# Mutating a minibinder against the mua-3 SEA domain

The target is the SEA domain of the Caenorhabditis elegans transmembrane cell adhesion receptor mua-3: EVQETPFELRVVTRDQRPLMYSTEFGSQKSPSYVEIVELFEKNMARTFGGTSLAPRYVNTKVDYITHPKTKNSSWDQGLLFKYEVQTTKSQSQPIDECELWKQMQASLDRTNGAIGGGSLRVASDTD

The starting design is a 63-residue minibinder: SEQQKLNLILLFADTQDPIISEVRKIKKEFGLSPDDARALAHALIDIAHAVLIEEIEKVERAN

Modelled complex:
Amino acid sequence: EVQETPFELRVVTRDQRPLMYSTEFGSQKSPSYVEIVELFEKNMARTFGGTSLAPRYVNTKVDYITHPKTKNSSWDQGLLFKYEVQTTKSQSQPIDECELWKQMQASLDRTNGAIGGGSLRVASDTD
Amino acid sequence: SEQQKLNLILLFADTQDPIISEVRKIKKEFGLSPDDARALAHALIDIAHAVLIEEIEKVERAN
């Protein structure tokens, strides 16, 4: 049995090229959606596999991808991934959102924003 | 125009969050698995996406 914890990340580049929202990312039936979701979920598994939470980590599942809504341009860079991190339940050793977030942030710090050290990079505060 | 298409995309994006929120309520009330809840959410989002695509095509024909 799993616990799901929701998060979001703004992913701004793939292979150092800008990602721009298009209608192809709005439907799970789109090849572009399927490809980038598989990449995101794989790289998130690597993120948690290198942490003390690895024994409790089950999977990452993207709920949807949406426009980052940075209000100044139709060409705002990035894709906003809305996703769930699935972990095993434990009453004696619960995992909360803050702990999951801290592990994700530490991993991103080590890789300079690359999710799991892969080709997808998250937004910085200055983007 | 490109602005009309952006406005439609933003409207679509605004519908995704309420859909997910309602599916989470349904998941809790009816005891759906995570996979079943996600499949329901995707089906509902796909309906809204089809409307988005149709509306964008109308804008493109007008231009």

Two binder helices lie across target strands carrying Tyr64 and the charged Glu4, Lys61, Asp63, Lys82 and Glu84. The site also includes two target stretches of loop and helix, Tyr21 to Lys29 and His67 to Thr70.

Structures and effects on binding alike come from a model's assessment of the interface, and none is measured. Each step mutates the parent sequence, meaning the best binder so far.

## Step 1

Q: Pro34, in helix 2, rests against target Glu4. Would the binder bind better or worse with tyrosine in its place?

A: Neither, predicted binding is similar, and proline stays. Tyrosine also meets target Glu4, which loses its salt bridges to binder Lys27 and Arg38. New packing along helix 1 may compensate.

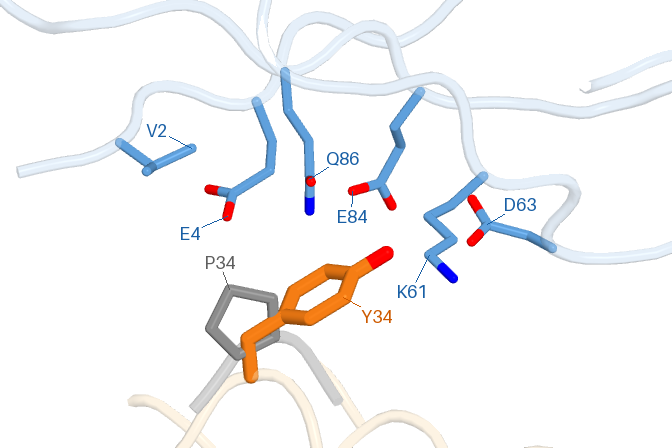
Tyrosine (orange) in place of Pro34 (gray), with target residues including Glu4, Lys61 and Asp63 in blue. Only one of the repeated predictions is pictured each time, with dashes for its possible hydrogen bonds; the text follows the consensus of the predictions, so the two can differ.

## Step 2

Q: His49, in helix 2, hydrogen-bonds to the target's Thr23 backbone and touches its Gly26 and Ser27. Should I expect tyrosine in its place to leave binding intact, or change it?

A: Leave it intact, by prediction, so histidine stays. Tyrosine keeps those contacts and adds packing against target Thr23, suggesting that either ring suits this patch.

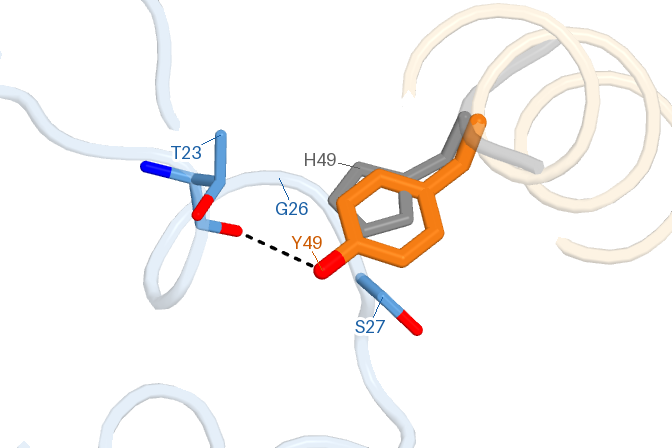
Tyrosine in place of His49, beside target Thr23, Gly26 and Ser27.

## Step 3

Q: Ala13, in helix 1, only grazes target Thr66, His67 and Lys69. Does serine in its place improve, impair or maintain binding?

A: It likely improves binding slightly, the model says, and serine joins the parent sequence. Its hydroxyl hydrogen-bonds to target Thr66 and Lys69, and its backbone also bonds to that lysine. The gain probably comes from engaging polar partners that a methyl group cannot.

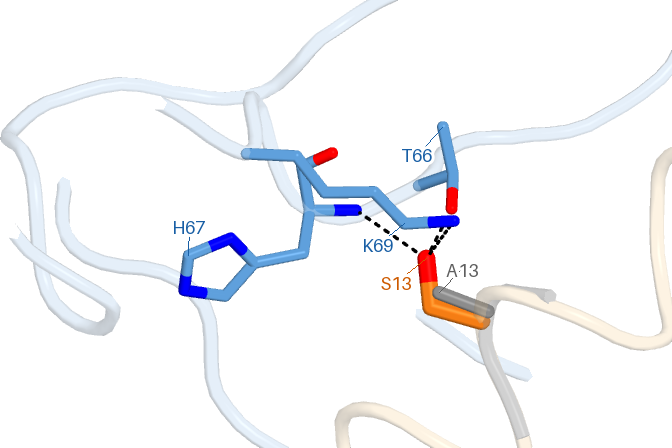
Serine in place of Ala13, beside target Thr66, His67 and Lys69.

## Step 4

Q: Ser13 now bonds to target Thr66 and Lys69. Is a variant with glutamine in its place worse at binding than the parent sequence?

A: Yes, it is predicted to be far worse, and serine stays. Glutamine bonds to target Thr66 and leans on His67 but lets go of Lys69. Nearby binder residues Leu10, Asp14 and Gln16 also lose contacts, so glutamine may unsettle this part of the helix.

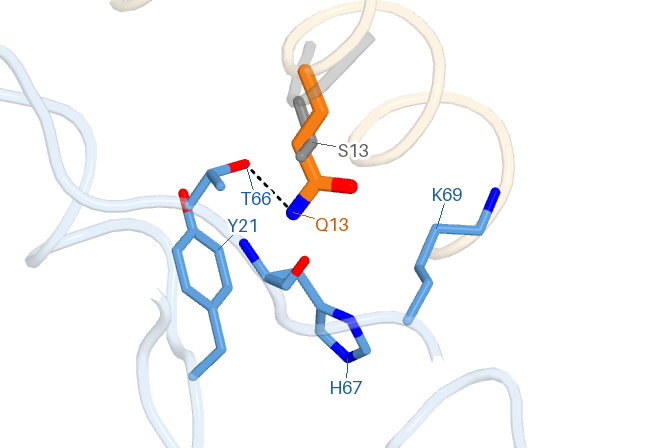
Glutamine in place of Ser13, with target Tyr21, Thr66, His67 and Lys69.

## Step 5

Q: Ile20, in helix 1, lies against target Tyr64. Would the binder bind better or worse with methionine in its place?

A: Better, by prediction, and methionine is carried forward. It keeps target Tyr64 and also reaches Asp63 beside it. A longer, unbranched side chain plausibly follows the strand's surface more closely.

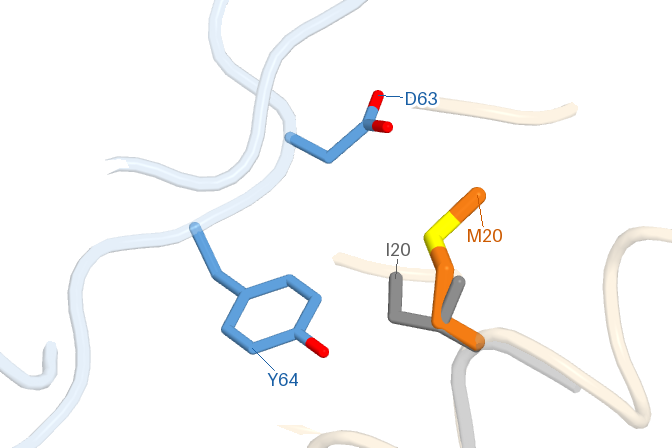
Methionine in place of Ile20, beside target Asp63 and Tyr64.

## Step 6

Q: In helix 1, Leu10 touches target His67, Ser13 bonds to target Thr66, His67 and Lys69, and Asp14 pairs with that lysine. Should I expect tyrosine in place of Leu10, glutamine in place of Ser13 and leucine in place of Asp14 to leave binding intact, or change it?

A: Change it, much for the worse in the model, so none is kept. Tyrosine shifts to target Thr70, glutamine merely touches target His67, and leucine finds no lasting partner. Lost polar bonds are the likely cause. Glutamine alone is damaging in step 4, but each mutation's share here is unknown.

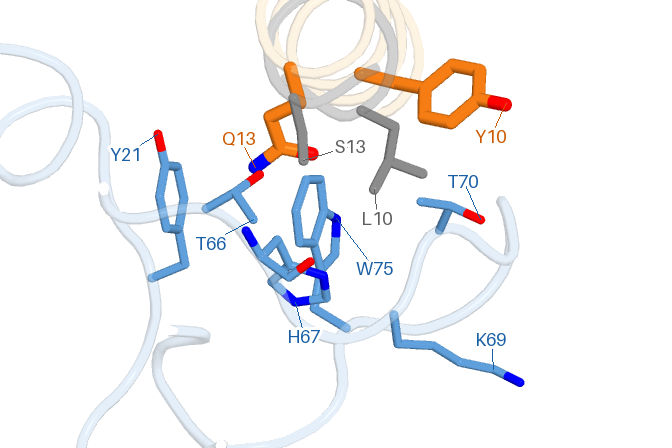
Glutamine in place of Ser13 and tyrosine in place of Leu10, near target Thr66, His67, Lys69 and Thr70.

## Step 7

Q: His49 meets target Thr23, Gly26 and Ser27. Does glutamine in its place improve, impair or maintain binding?

A: It is predicted to impair binding greatly, and histidine stays. Glutamine makes the same contacts, yet binder Ile9 and Ile53 slip off target Thr23, and binder Ser13 loses its bond to target Thr66. Since tyrosine is tolerated, a flat ring may help seat this region.

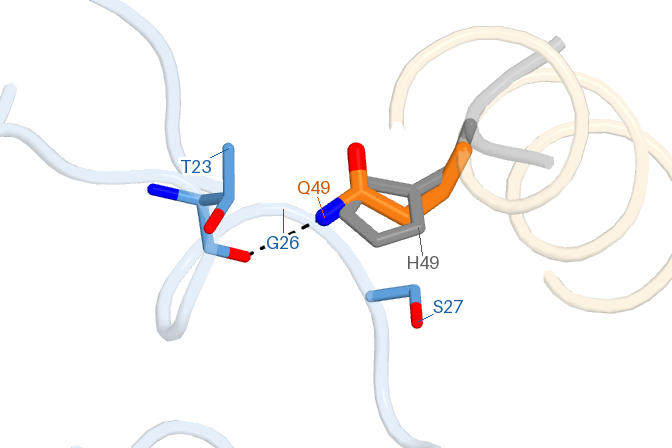
Glutamine in place of His49, beside target Thr23, Gly26 and Ser27.

## Step 8

Q: Asp46, in helix 2, hydrogen-bonds to target Ser27. Is a variant with tyrosine in its place worse at binding than the parent sequence?

A: No, they are computed to be comparable, and aspartate stays. Tyrosine gives up the hydrogen bond and lies against target Lys29, apparently an even trade.

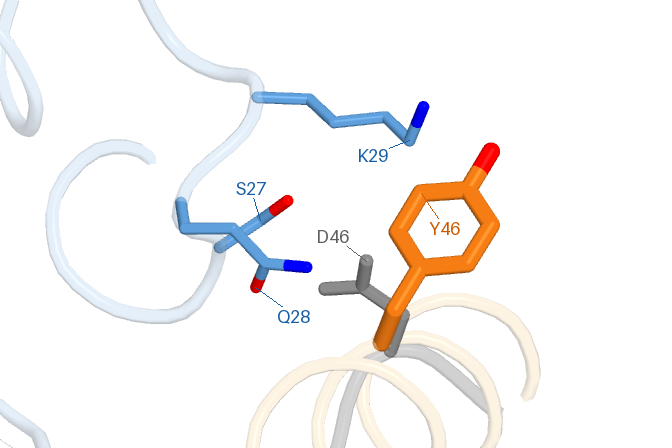
Tyrosine in place of Asp46, beside target Ser27, Gln28 and Lys29.

## Step 9

Q: Leu52, in helix 2, just brushes target Thr23. Would the binder bind better or worse with phenylalanine in its place?

A: Worse, according to the prediction, so leucine stays. The ring finds no stable contact, and binder Ser13 now bonds to target Thr66 through its backbone instead of its hydroxyl. These changes do not clearly explain the loss.

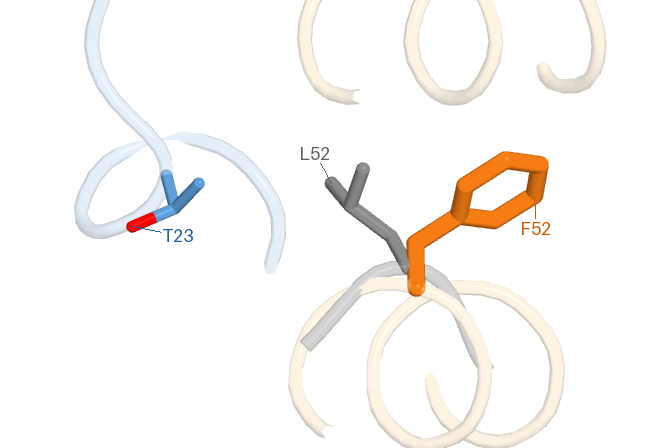
Phenylalanine in place of Leu52, with target Thr23.

## Step 10

Q: His49 still meets target Thr23, Gly26 and Ser27. With Ser13 and Met20 in the binder, should I expect tyrosine in place of His49 to leave binding intact, or change it?

A: Leave it intact, the model again suggests, and the parent sequence stands. Tyrosine preserves the backbone bond to target Thr23, and its extra packing there seems to add little.

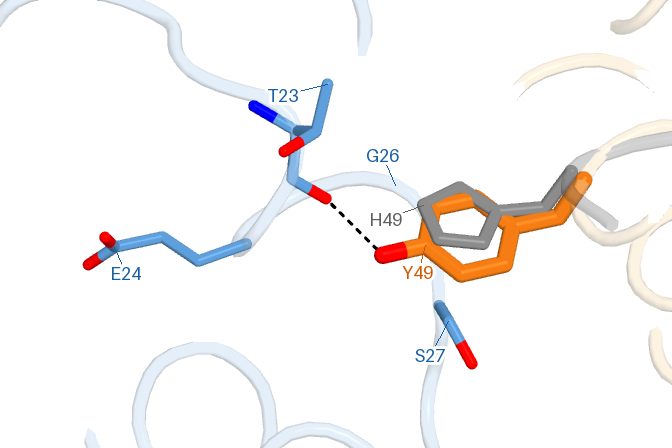
Tyrosine in place of His49, with target Thr23, Glu24, Gly26 and Ser27.

## Step 11

Q: Phe12, in helix 1, covers target Gly26. Does leucine in its place improve, impair or maintain binding?

A: It likely impairs binding, by this calculation, and phenylalanine stays. Leucine touches target Thr23 instead, and hydrogen bonds to target Thr66 and Ser27 disappear elsewhere. Glycine leaves the backbone exposed, and a flat ring probably covers it better than a branched chain.

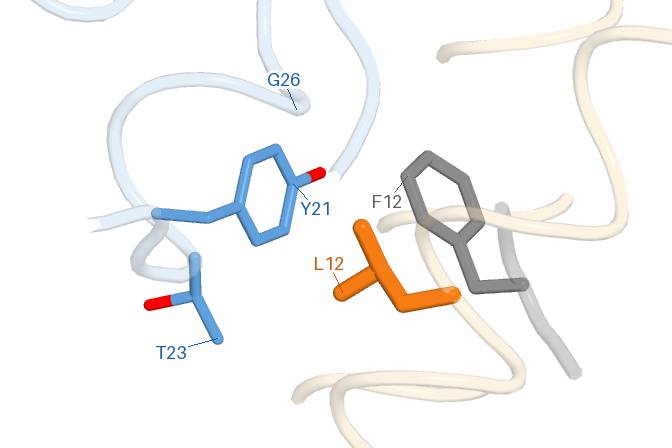
Leucine in place of Phe12, with target Tyr21, Thr23 and Gly26.

## Step 12

Q: In helix 2, Ile45 touches target Tyr64, His49 meets target Thr23, Gly26 and Ser27, and Leu52 skims that threonine. Is a variant with methionine in place of Ile45, tyrosine in place of His49 and phenylalanine in place of Leu52 worse at binding than the parent sequence?

A: Yes, predicted binding is worse, and none is kept. Methionine and tyrosine retain the old contacts, while phenylalanine has no steady partner. Steps 9 and 10 point toward phenylalanine as the cause, though methionine is untested alone.

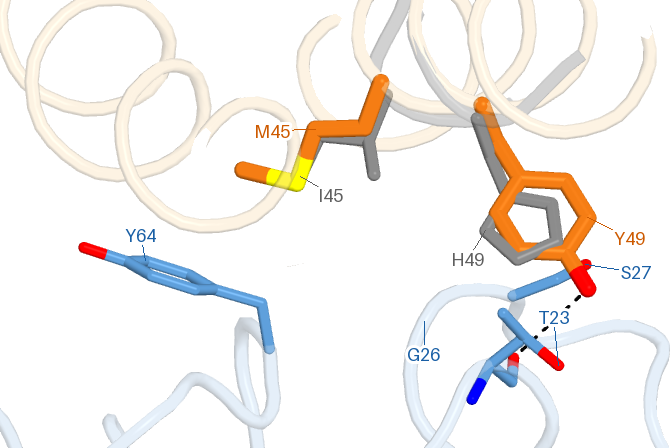
Tyrosine in place of His49 and methionine in place of Ile45, with target Thr23, Gly26, Ser27 and Tyr64.

## Step 13

Q: Arg38, in helix 2, forms salt bridges with target Glu4 and Asp63 and lies along target Lys61. Would the binder bind better or worse with glycine in its place?

A: Far worse, the model predicts, so arginine stays. All those contacts vanish, and binder Pro34, His42 and Asp46 lose contacts too. The mutation probably removes a charged anchor, and glycine may also loosen the helix.

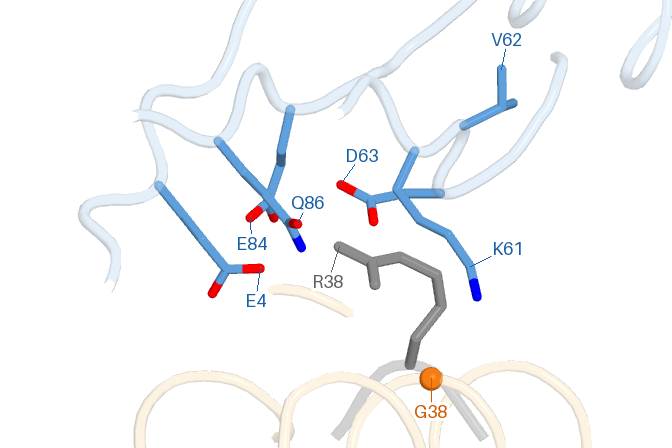
Glycine in place of Arg38, with target residues including Glu4, Lys61 and Asp63.

## Step 14

Q: Ile26 in helix 1 and Ile47 in helix 2 have no steady target partner, and Leu52 grazes target Thr23. Should I expect leucine in place of Ile26, proline in place of Ile47 and phenylalanine in place of Leu52 to leave binding intact, or change it?

A: Leave it intact, as computed, and none is adopted. Of the new residues, only phenylalanine meets the target, at Thr23. Binder Ile9, Ile45 and Ile53 lose packing, perhaps offset by binder Glu2 and Lys5 reaching target Trp75. Proline usually strains a helix, so this tolerance deserves caution.

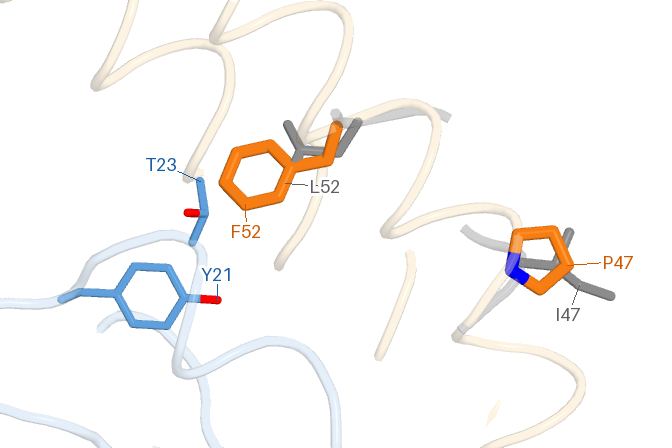
Phenylalanine in place of Leu52 and proline in place of Ile47, with target Tyr21 and Thr23.

## Step 15

Q: Leu11, in helix 1, makes no lasting target contact, Asp46 bonds to target Ser27, and His49 meets target Thr23, Gly26 and Ser27. Do aspartate in place of Leu11, glutamate in place of Asp46 and tyrosine in place of His49 improve, impair or maintain binding?

A: They are predicted to improve it slightly, and all three enter the parent sequence. Glutamate keeps the bond to target Ser27, adds one to the target's Gln28 backbone and nestles against both. Tyrosine adds packing at target Thr23, and aspartate has no steady partner. Glutamate's longer reach may help, but no variant isolates it.

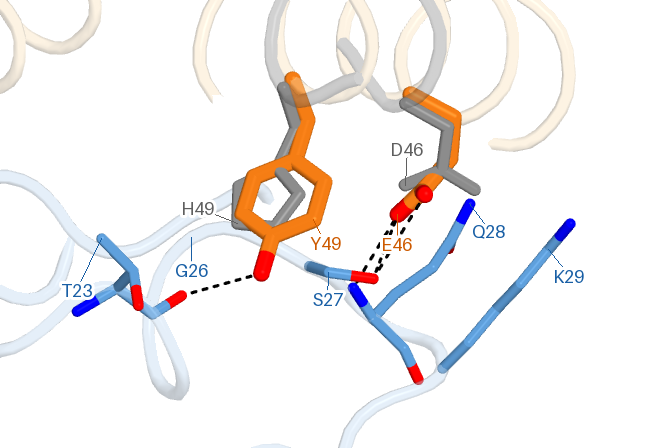
Tyrosine in place of His49 and glutamate in place of Asp46, with target Thr23 and Gly26 through Lys29.

## Step 16

Q: Leu52 still only brushes target Thr23. Is a variant with phenylalanine in its place worse at binding than the new parent sequence?

A: No, they are comparable in the model, and leucine stays. The ring settles on target Thr23, as in step 14. Phenylalanine seems tolerated when it finds this contact and costly otherwise.

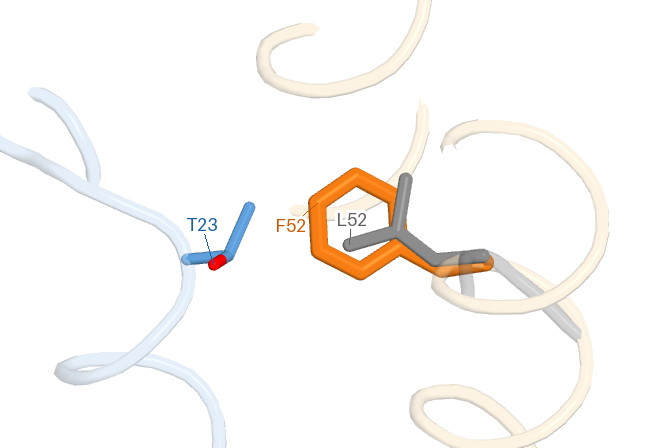
Phenylalanine in place of Leu52, beside target Thr23.

## Step 17

Q: Gln4, in helix 1, has no steady target contact, Ser13 now bonds only to the target's His67 backbone, and Tyr49 covers target Thr23, Gly26 and Ser27. Would the binder bind better or worse with glutamate in place of Gln4, arginine in place of Ser13 and histidine in place of Tyr49?

A: Neither, binding is expected to be similar, and none is kept. Glutamate finds no partner, and histidine keeps its backbone bond to target Thr23 without the extra packing. Arginine lies on target Thr66 and bonds to the target backbone at His67 and Lys69. Bonding to that stretch, which glutamine fails to do, may matter more than size at position 13.

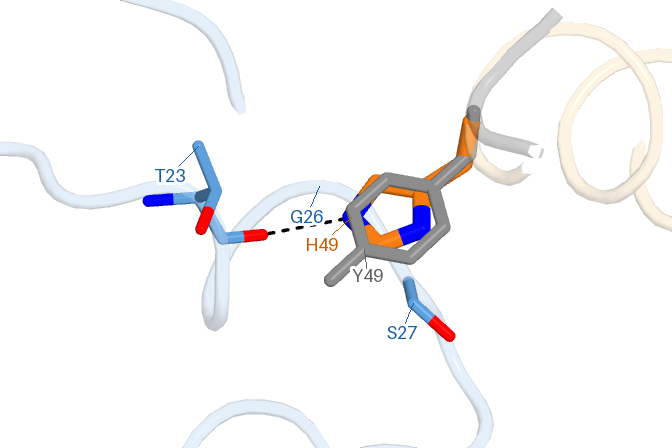
Histidine in place of Tyr49, beside target Thr23, Gly26 and Ser27.

## What this target wants

The best design comes from step 15: SEQQKLNLILDFSDTQDPIMSEVRKIKKEFGLSPDDARALAHALIEIAYAVLIEEIEKVERAN

It carries Asp11, Ser13, Met20, Glu46 and Tyr49. Its interface is modelled with confidence, and it is predicted to bind far better than the starting design.

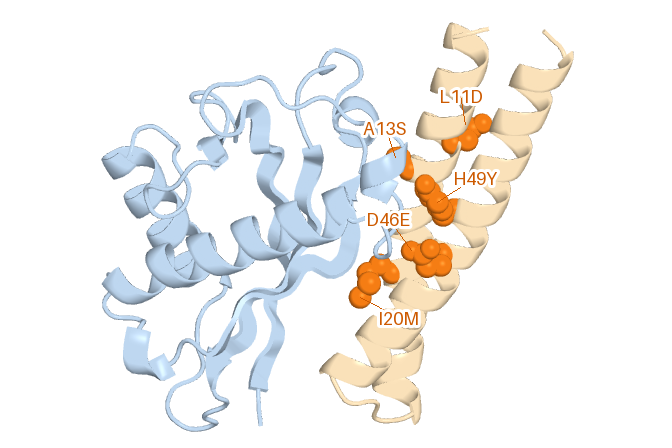
The final complex, with the target pale blue, the binder pale orange and the mutated side chains as orange spheres.

Over the target's strands, the predictions favor arginine at binder position 38, paired with target Glu4 and Asp63, and a flexible, hydrophobic methionine at 20, over target Asp63 and Tyr64. Binder Asp17, Arg24 and Lys27 add salt bridges, and binder Gln16 and His42 bond to the strand backbone, though no step tests them.

On the flanks, they favor a residue at 13, such as serine, that hydrogen-bonds to the target's His67 to Lys69 stretch. They also favor rings over target Gly26: phenylalanine at 12, and histidine or tyrosine at 49. Position 46 is more permissive, with glutamate favored only as part of a combination.

The predictions argue against glycine at 38, glutamine at 13 or 49, and leucine at 12. Phenylalanine at 52 is neutral at best.